Fitting a nanobody to the loops of a CENP-V/GFA domain

How does a binder grip a surface made mostly of loops? The site considered here, on a CENP-V/GFA domain-containing protein from Pseudomonadota, mixes nonpolar prolines and leucines with acidic side chains and exposed backbone. Covering the nonpolar parts is generally favorable, but each polar group buried along with them gives up water and needs a new partner.

The target sequence is: MRDSYEGGCHCGALRYRIQGPLTDVAHCHCSVCRRVSGGLLITWLTVNCDDFQWLSGTPQRYDSSASCVRYFCSRCGAHVALTTDLSPQSIDVTVTTLDQPELAPPNRHIWIDSRLSWLHLDEQLPEEHGETL

The starting binder is a nanobody (VHH): QLQLVESGGGLVQPGGSLRLSCEASGFTFSSLYMYWYRQAPGKQRELVAFITNVGPTLYADSVKGRFTISRDNAKNTVYLQMNSLRPEDTAIYYCVTYTGKIKRLKQYWGKGTPVTVSS

The predicted pose of the binder on its target:
Amino acid sequence: MRDSYEGGCHCGALRYRIQGPLTDVAHCHCSVCRRVSGGLLITWLTVNCDDFQWLSGTPQRYDSSASCVRYFCSRCGAHVALTTDLSPQSIDVTVTTLDQPELAPPNRHIWIDSRLSWLHLDEQLPEEHGETL
Amino acid sequence: QLQLVESGGGLVQPGGSLRLSCEASGFTFSSLYMYWYRQAPGKQRELVAFITNVGPTLYADSVKGRFTISRDNAKNTVYLQMNSLRPEDTAIYYCVTYTGKIKRLKQYWGKGTPVTVSS
């Protein structure tokens, strides 16, 4: 039996379900993630596409590059998910949109050189220059 | 070699307590989420509890308030304190962890420790 977890946007228009485990989690510091979210970074939980299901709503798509599609709530603006042609069998889910985000702490940093210099980080986590897929 | 070894199971009367331990060797333990699963005879394995690498926990509804998962990173050990035990808690209890990124995820199981709750 695989464990099931739910999440969604702030306003409730988008809901999703994922099936665990919740162990592939990274803080992404890249400038695109910062700009599209308006945040300091995005924390991604990566799951197989077969383990992800939209329960309600249709997300707005944004093609942030030739290979990358980001998914938002068109009503409240929450950035919920990302897919990439570079990893076509997986989907990245924004950890802070989980109903219980405390269950998916990051275990690494990616794109570390793009971090904001004044942001204090968990220095014990492994750091990647880019992203190893 | 990577290994998970459970201990602490046994026979106990309803209402009693047991403390399970699982020692992990060959892992970078402080980076792992640690899981307890159980399997009763004739039933599917079910998640009992897990603890993240940094402390947050999740419990199955059937054990909330009775079981407590904890970890000691200095000893590379995860624990399951089981209180107010019931006959339906009878099962083999397994320590589980996962390593790697989703494409190369590896799952490790201990051999299990049997728990029997009966009068």

None of these binders has been made or assayed, so every structure, contact and effect on binding is a prediction. Residues are numbered sequentially along each chain, without an antibody numbering scheme.

In the starting model, the binder's CDR1 and CDR2 loops lie against the target's Leu22, Thr23 and the stretch from Glu102 to Pro105. CDR3 reaches the target's Pro21, Thr23 and Asp24, a neighboring strand and the C-terminal tail. Each trial alters the working design, meaning the best one so far, and is compared with it.

Trial 1. Pro56His/Leu105Met ranks lower than the starting design. Beforehand, Pro56 in the binder's CDR2 rests against target Glu102, and Leu105 in CDR3 meets target Pro21. The variant cannot be placed reliably on the target, so its contacts are unknown. Losing proline's rigidity may loosen CDR2, but either substitution could be responsible, and neither is kept.

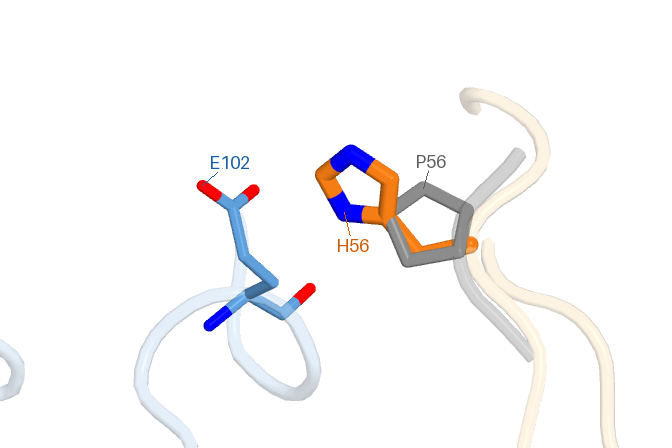
Pro56His, overlaid on the earlier design's pose near target Glu102, with the old side chain in gray, the new one in orange and the target in blue. Throughout, dashed lines are the polar contacts of just the one model drawn; a bond that most other predictions lack is treated as absent in the text.

Trial 2. Tyr98Leu/Ile102Thr, both in CDR3, is predicted to be harmful. In the working design, Tyr98 lies over target Pro21 and Thr23. Binder Ile102 fits against target Asp24, Thr46 and Val47, and its backbone hydrogen bonds to Asp24. Both replacements offer less nonpolar surface, which could explain the decline, though the variant has no dependable pose to confirm this. The pair is dropped.

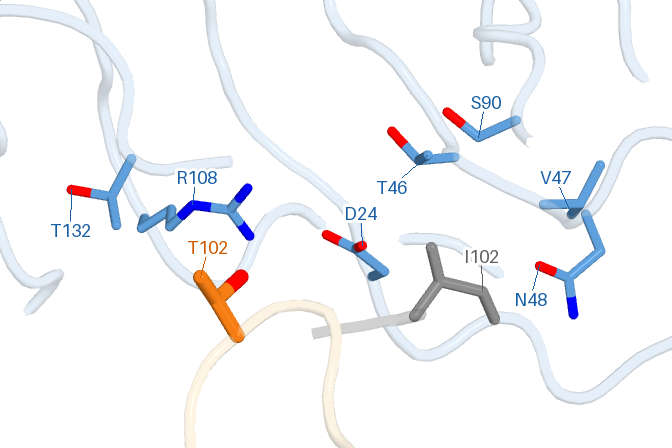
Ile102Thr, overlaid on the earlier pose, among target residues including Asp24, Thr46 and Val47.

Trial 3. With Asn53Gln/Leu58Phe in CDR2, the binder ranks lower. Its original Asn53 only grazes target Pro105 and Pro106, while Leu58 makes a nonpolar contact with target Leu103. Both new side chains are larger, so crowding is possible, but the variant's placement is too uncertain to tell. The starting design remains the working design.

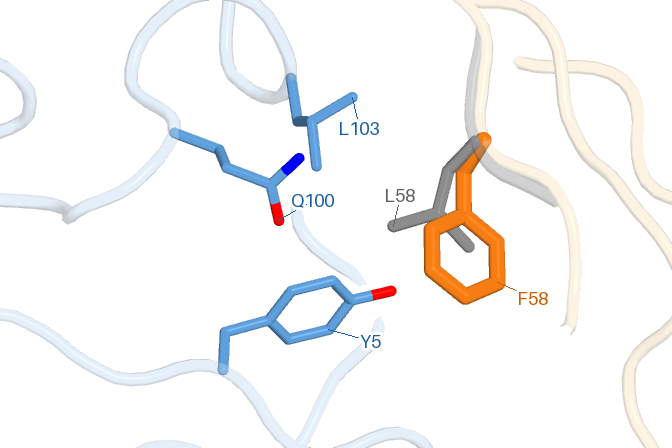
Leu58Phe, superimposed on the earlier pose, with target Tyr5, Gln100 and Leu103.

Trial 4. Leu105Gln is predicted to stabilize the complex. This CDR3 position trades its contact with target Pro21 for one with Thr23, including a hydrogen bond. An amide can pair with a polar group where leucine cannot, which probably suits this part of the site. Elsewhere, binder Tyr35 gains a hydrogen bond to the backbone of target Leu22 and binder Leu58 reaches target Tyr5, although binder Ile102 loses its packing against target Asp24. Gln105 enters the working design.

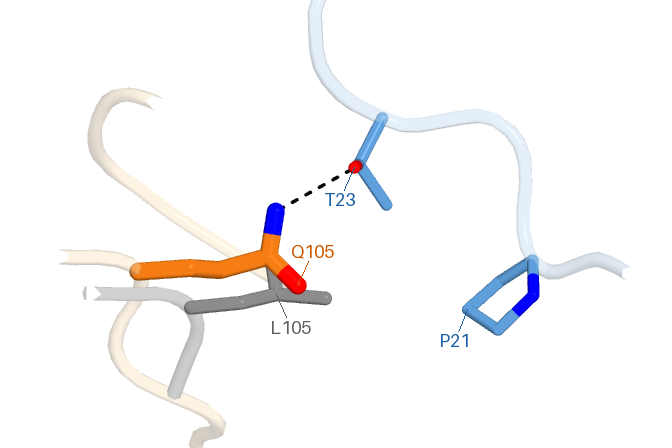
Leu105Gln beside target Pro21 and Thr23.

Trial 5. Tyr35Trp/Asn53Ser ranks far lower and is discarded. In the working design, both original residues hydrogen bond to the target's backbone, Tyr35 at Leu22 and Asn53 at Pro106, and Tyr35 also touches target Pro21. Tryptophan is bulkier and lacks the hydroxyl, while serine has less reach than asparagine. Either bond might suffer, but no trustworthy pose emerges and the two effects cannot be separated.

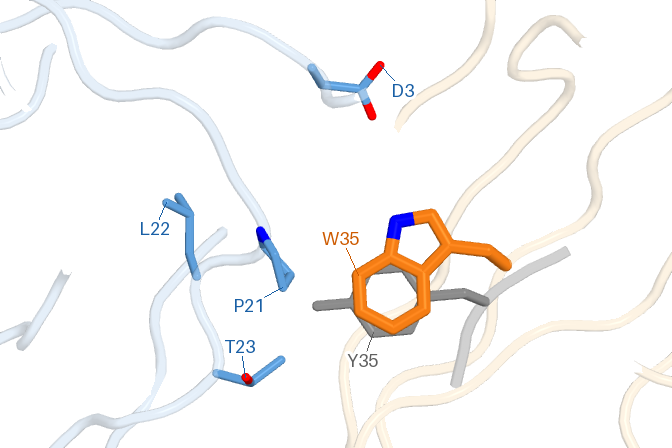
Tyr35Trp with target Asp3, Pro21, Leu22 and Thr23.

Trial 6. Phe50Tyr in CDR2 is predicted to be helpful. The phenylalanine sits against target Tyr5 and Leu103, whereas the tyrosine hydrogen bonds to the backbone of Leu103. Since the two differ only by a hydroxyl, the likely benefit is that a backbone group beside a nonpolar patch gets a polar partner. Tyr50 is carried forward along with Gln105.

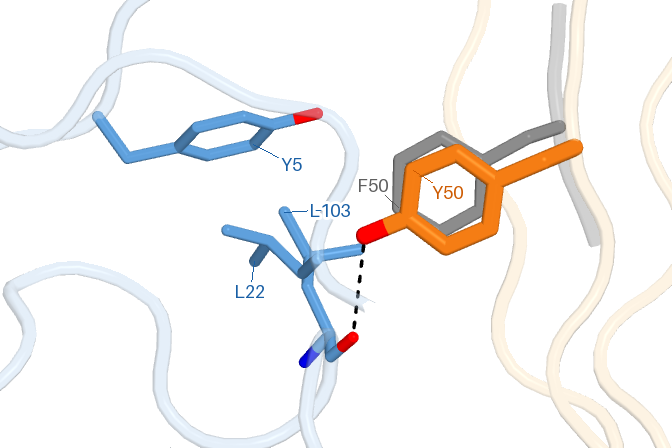
Phe50Tyr near target Tyr5, Leu22 and Leu103.

Trial 7. Lys103Arg leaves the ranking about where it was. The lysine, in CDR3, only brushes target Leu86, Ser87 and Leu133, and the arginine makes similarly faint contact with Ser87 and Leu133. Exchanging one positive side chain for another seems harmless at the rim of the interface. With nothing gained, the working design keeps its lysine.

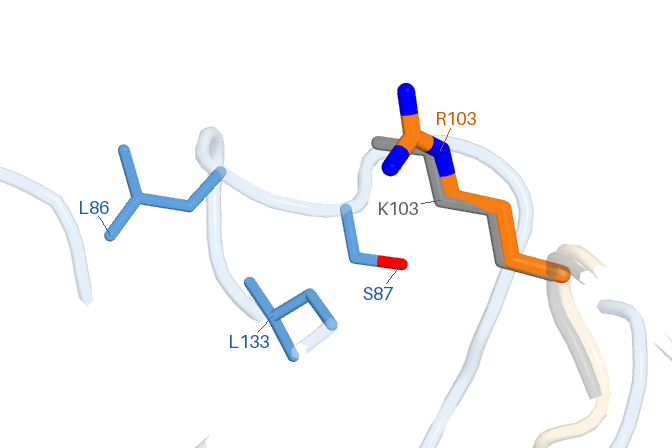
Lys103Arg alongside target Leu86, Ser87 and Leu133.

Trial 8. Ser31Ile/Leu58Asp ranks higher. In CDR1, Ser31 scarcely reaches target Asn107 and Pro126, but isoleucine settles against Pro126, a natural pairing of nonpolar groups. In CDR2, Asp58 preserves leucine's contact with target Leu103 and replaces its packing against target Tyr5 with a hydrogen bond. Binder Tyr35 also picks up a contact with target Thr23. Both substitutions look useful, but neither can be credited alone, and they join the working design together.

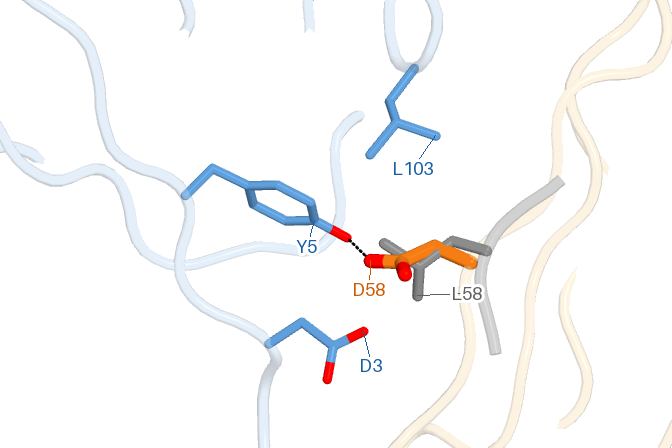
Leu58Asp with target Asp3, Tyr5 and Leu103.

Trial 9. Ser30Asn/Tyr50Phe is predicted to be harmless, with no clear gain. Binder Asn30 hydrogen bonds to target Gln124, which serine hardly reaches, and framework Ala60 gains a contact with target Met1. Meanwhile, binder Phe50 touches target Leu103 but gives up the bond to its backbone. Given the result for Phe50Tyr alone, a gain and a loss may be cancelling. The working design retains Ser30 and Tyr50.

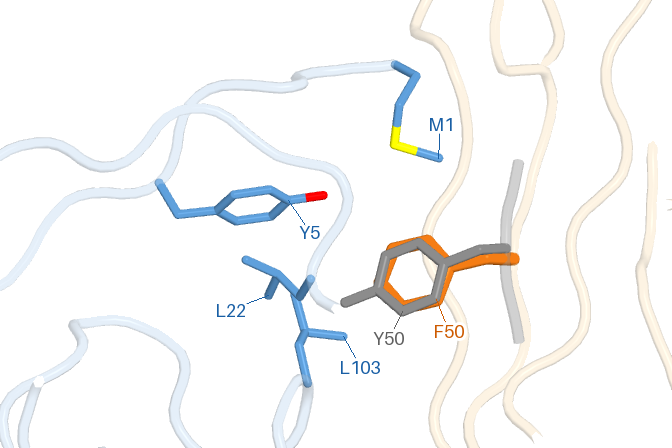
Tyr50Phe among target Met1, Tyr5, Leu22 and Leu103.

Trial 10. Tyr33Val is predicted to destabilize the complex severely. Tyr33, in CDR1, spans two target loops by touching Leu22 and Pro105, and it hydrogen bonds to the backbone of Pro105. Valine is probably too short to bridge them, and its side chain cannot form that bond. The variant has no reliable placement, and the tyrosine stays.

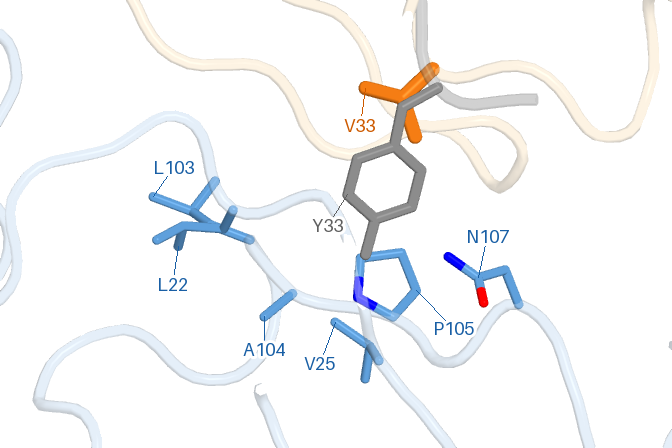
Tyr33Val with surrounding target residues, including Leu22, Ala104 and Pro105.

Trial 11. The pair Asp58Ile/Lys101Ser ranks lower. Binder Ile58 touches target Tyr5 and Leu103 but loses the hydrogen bond to Tyr5. In CDR3, Lys101 forms a salt bridge with target Glu128, bonds to the backbone of Thr132 and lies along Thr132 and Arg108. Serine leaves only glancing contacts there. Binder Tyr33 gains target Ala104, while binder Tyr35 loses target Thr23. Removing the lysine relieves a close approach of like charges with Arg108, but the combined losses apparently outweigh that relief. Their shares are unclear, and both substitutions are set aside.

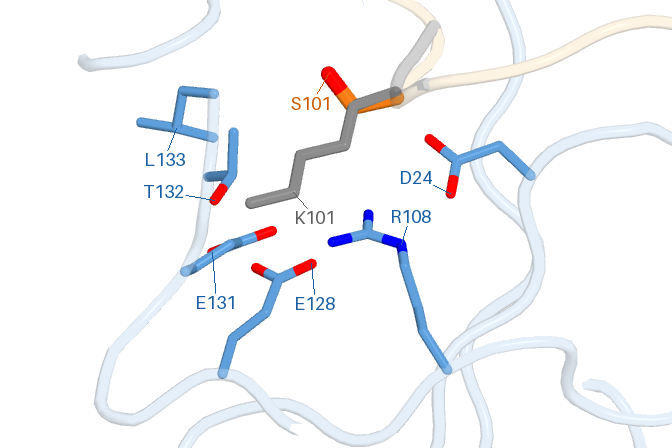
Lys101Ser near target residues including Asp24, Arg108, Glu128 and Thr132.

Trial 12. Tyr50Leu is predicted to be harmful. The leucine touches target Met1 and offers no hydrogen bond to the backbone of target Leu103. Other binder residues are affected too: Asp58 loses its bond to target Tyr5, and Tyr35 its contact with target Thr23. This suggests that Tyr50 helps seat its neighbors as well as supplying a hydroxyl, and the working design keeps it.

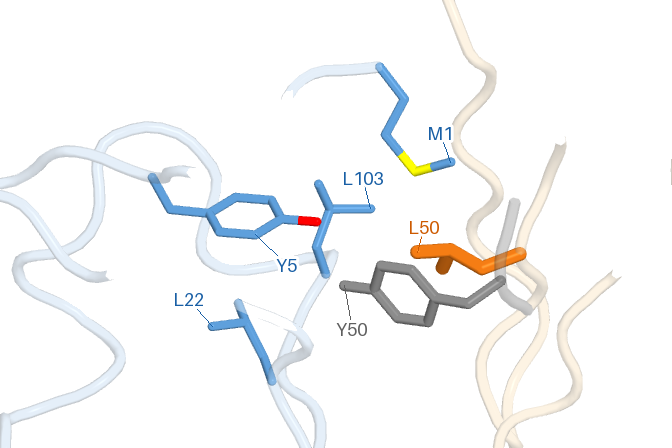
Tyr50Leu beside target Met1, Tyr5, Leu22 and Leu103.

Trial 13. Asp58Gly ranks far lower. It removes the binder side chain that bonds to target Tyr5 and touches target Leu103, and the resulting pose is too uncertain to interpret. The hydrogen bond is unlikely to be the whole explanation, since earlier working designs manage with leucine here. Lost packing, or added flexibility in CDR2, may also matter. Asp58 is retained.

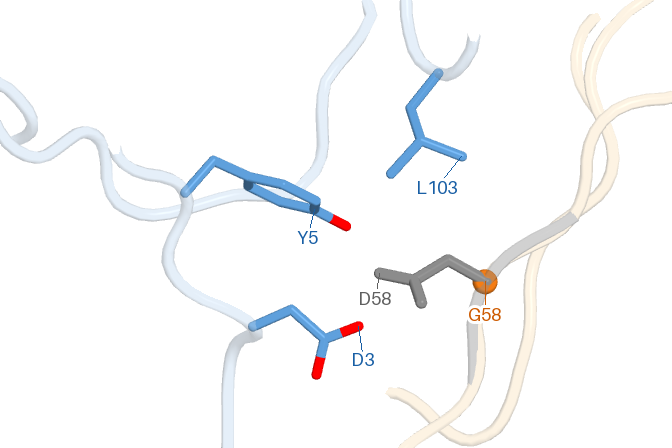
Asp58Gly, overlaid on the earlier pose, with target Asp3, Tyr5 and Leu103.

Trial 14. Tyr33Arg is predicted to be very harmful and is not adopted. Arginine keeps both the contact with target Pro105 and the hydrogen bond to its backbone, but no longer rests on target Leu22. Binder Tyr35 loses target Thr23 and binder Asn53 loses its bond to target Pro106, although binder Lys101 gains target Leu133. Taken with the valine result, this suggests that reach and hydrogen bonding are insufficient, and that a flat, uncharged ring suits the space between the loops.

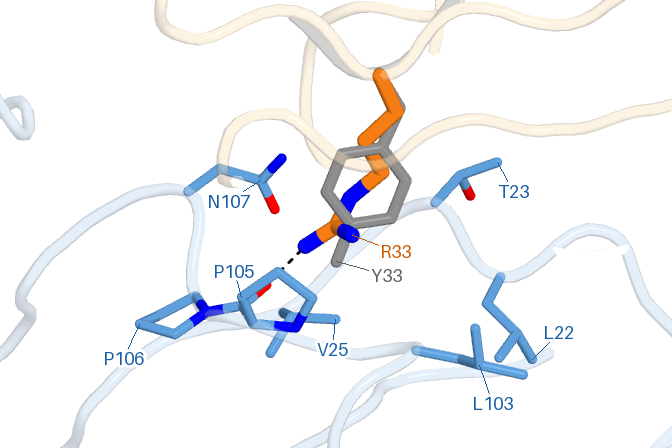
Tyr33Arg among target residues including Leu22, Thr23, Pro105 and Pro106.

Trial 15. With Tyr98Arg, the design ranks far lower. Both the old and new CDR3 side chains lie against target Pro21 and Thr23, so the contacts do not explain the drop. Aromatic rings often stack well on proline, and partly burying a charge is costly, but these are only possible reasons. Tyr98 stays.

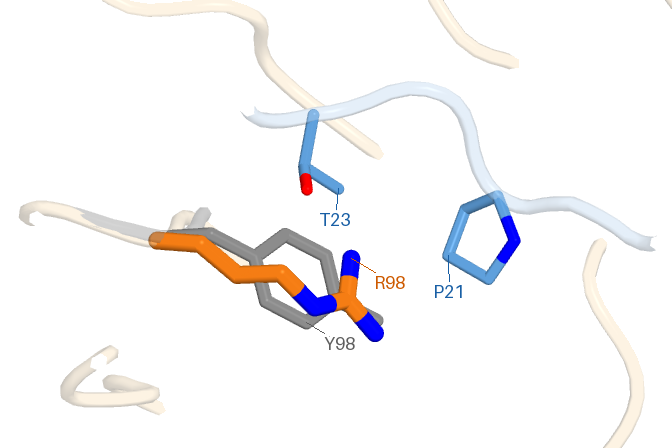
Tyr98Arg next to target Pro21 and Thr23.

The best design overall is the one from trial 8, carrying Ser31Ile/Phe50Tyr/Leu58Asp/Leu105Gln. It ranks far higher than the start, and its interface is predicted with confidence.

Its sequence is: QLQLVESGGGLVQPGGSLRLSCEASGFTFSILYMYWYRQAPGKQRELVAYITNVGPTDYADSVKGRFTISRDNAKNTVYLQMNSLRPEDTAIYYCVTYTGKIKRQKQYWGKGTPVTVSS

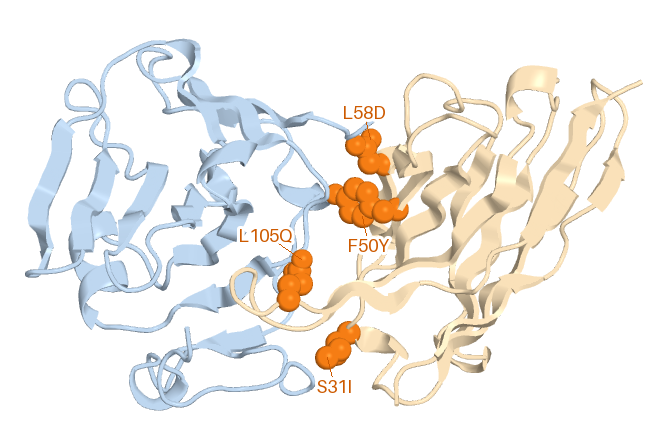
The whole final complex, with the target in pale blue, the binder in pale orange and the side chains that differ from the start as orange spheres.

For this target, the predictions favor a binder that covers the loops' prolines and leucines while hydrogen bonding to the backbone beside them. Tyrosine suits both jobs. Binder Tyr33 bridges target Leu22 and Pro105, binder Tyr50 bonds to the backbone of target Leu103, and binder Tyr98 covers target Pro21 and Thr23. Single substitutions support each of these choices. They also favor glutamine over leucine at binder position 105, facing target Thr23, and aspartate over glycine at position 58, facing target Tyr5 and Leu103.

Other preferences rest on paired substitutions and are less certain. These are the binder's nonpolar Ile31 against target Pro126, its Tyr35 and Asn53 as partners for the target backbone, its positive Lys101 near target Glu128, and its Ile102 against target Thr46 and Val47.

The predictions argue against replacing the binder's Tyr33 or Tyr98 with arginine, swapping Tyr33 or Tyr50 for a smaller aliphatic residue, or stripping the side chain from position 58. They favor keeping the aromatic rings in place and adding hydrogen bonding groups where the target has a partner within reach.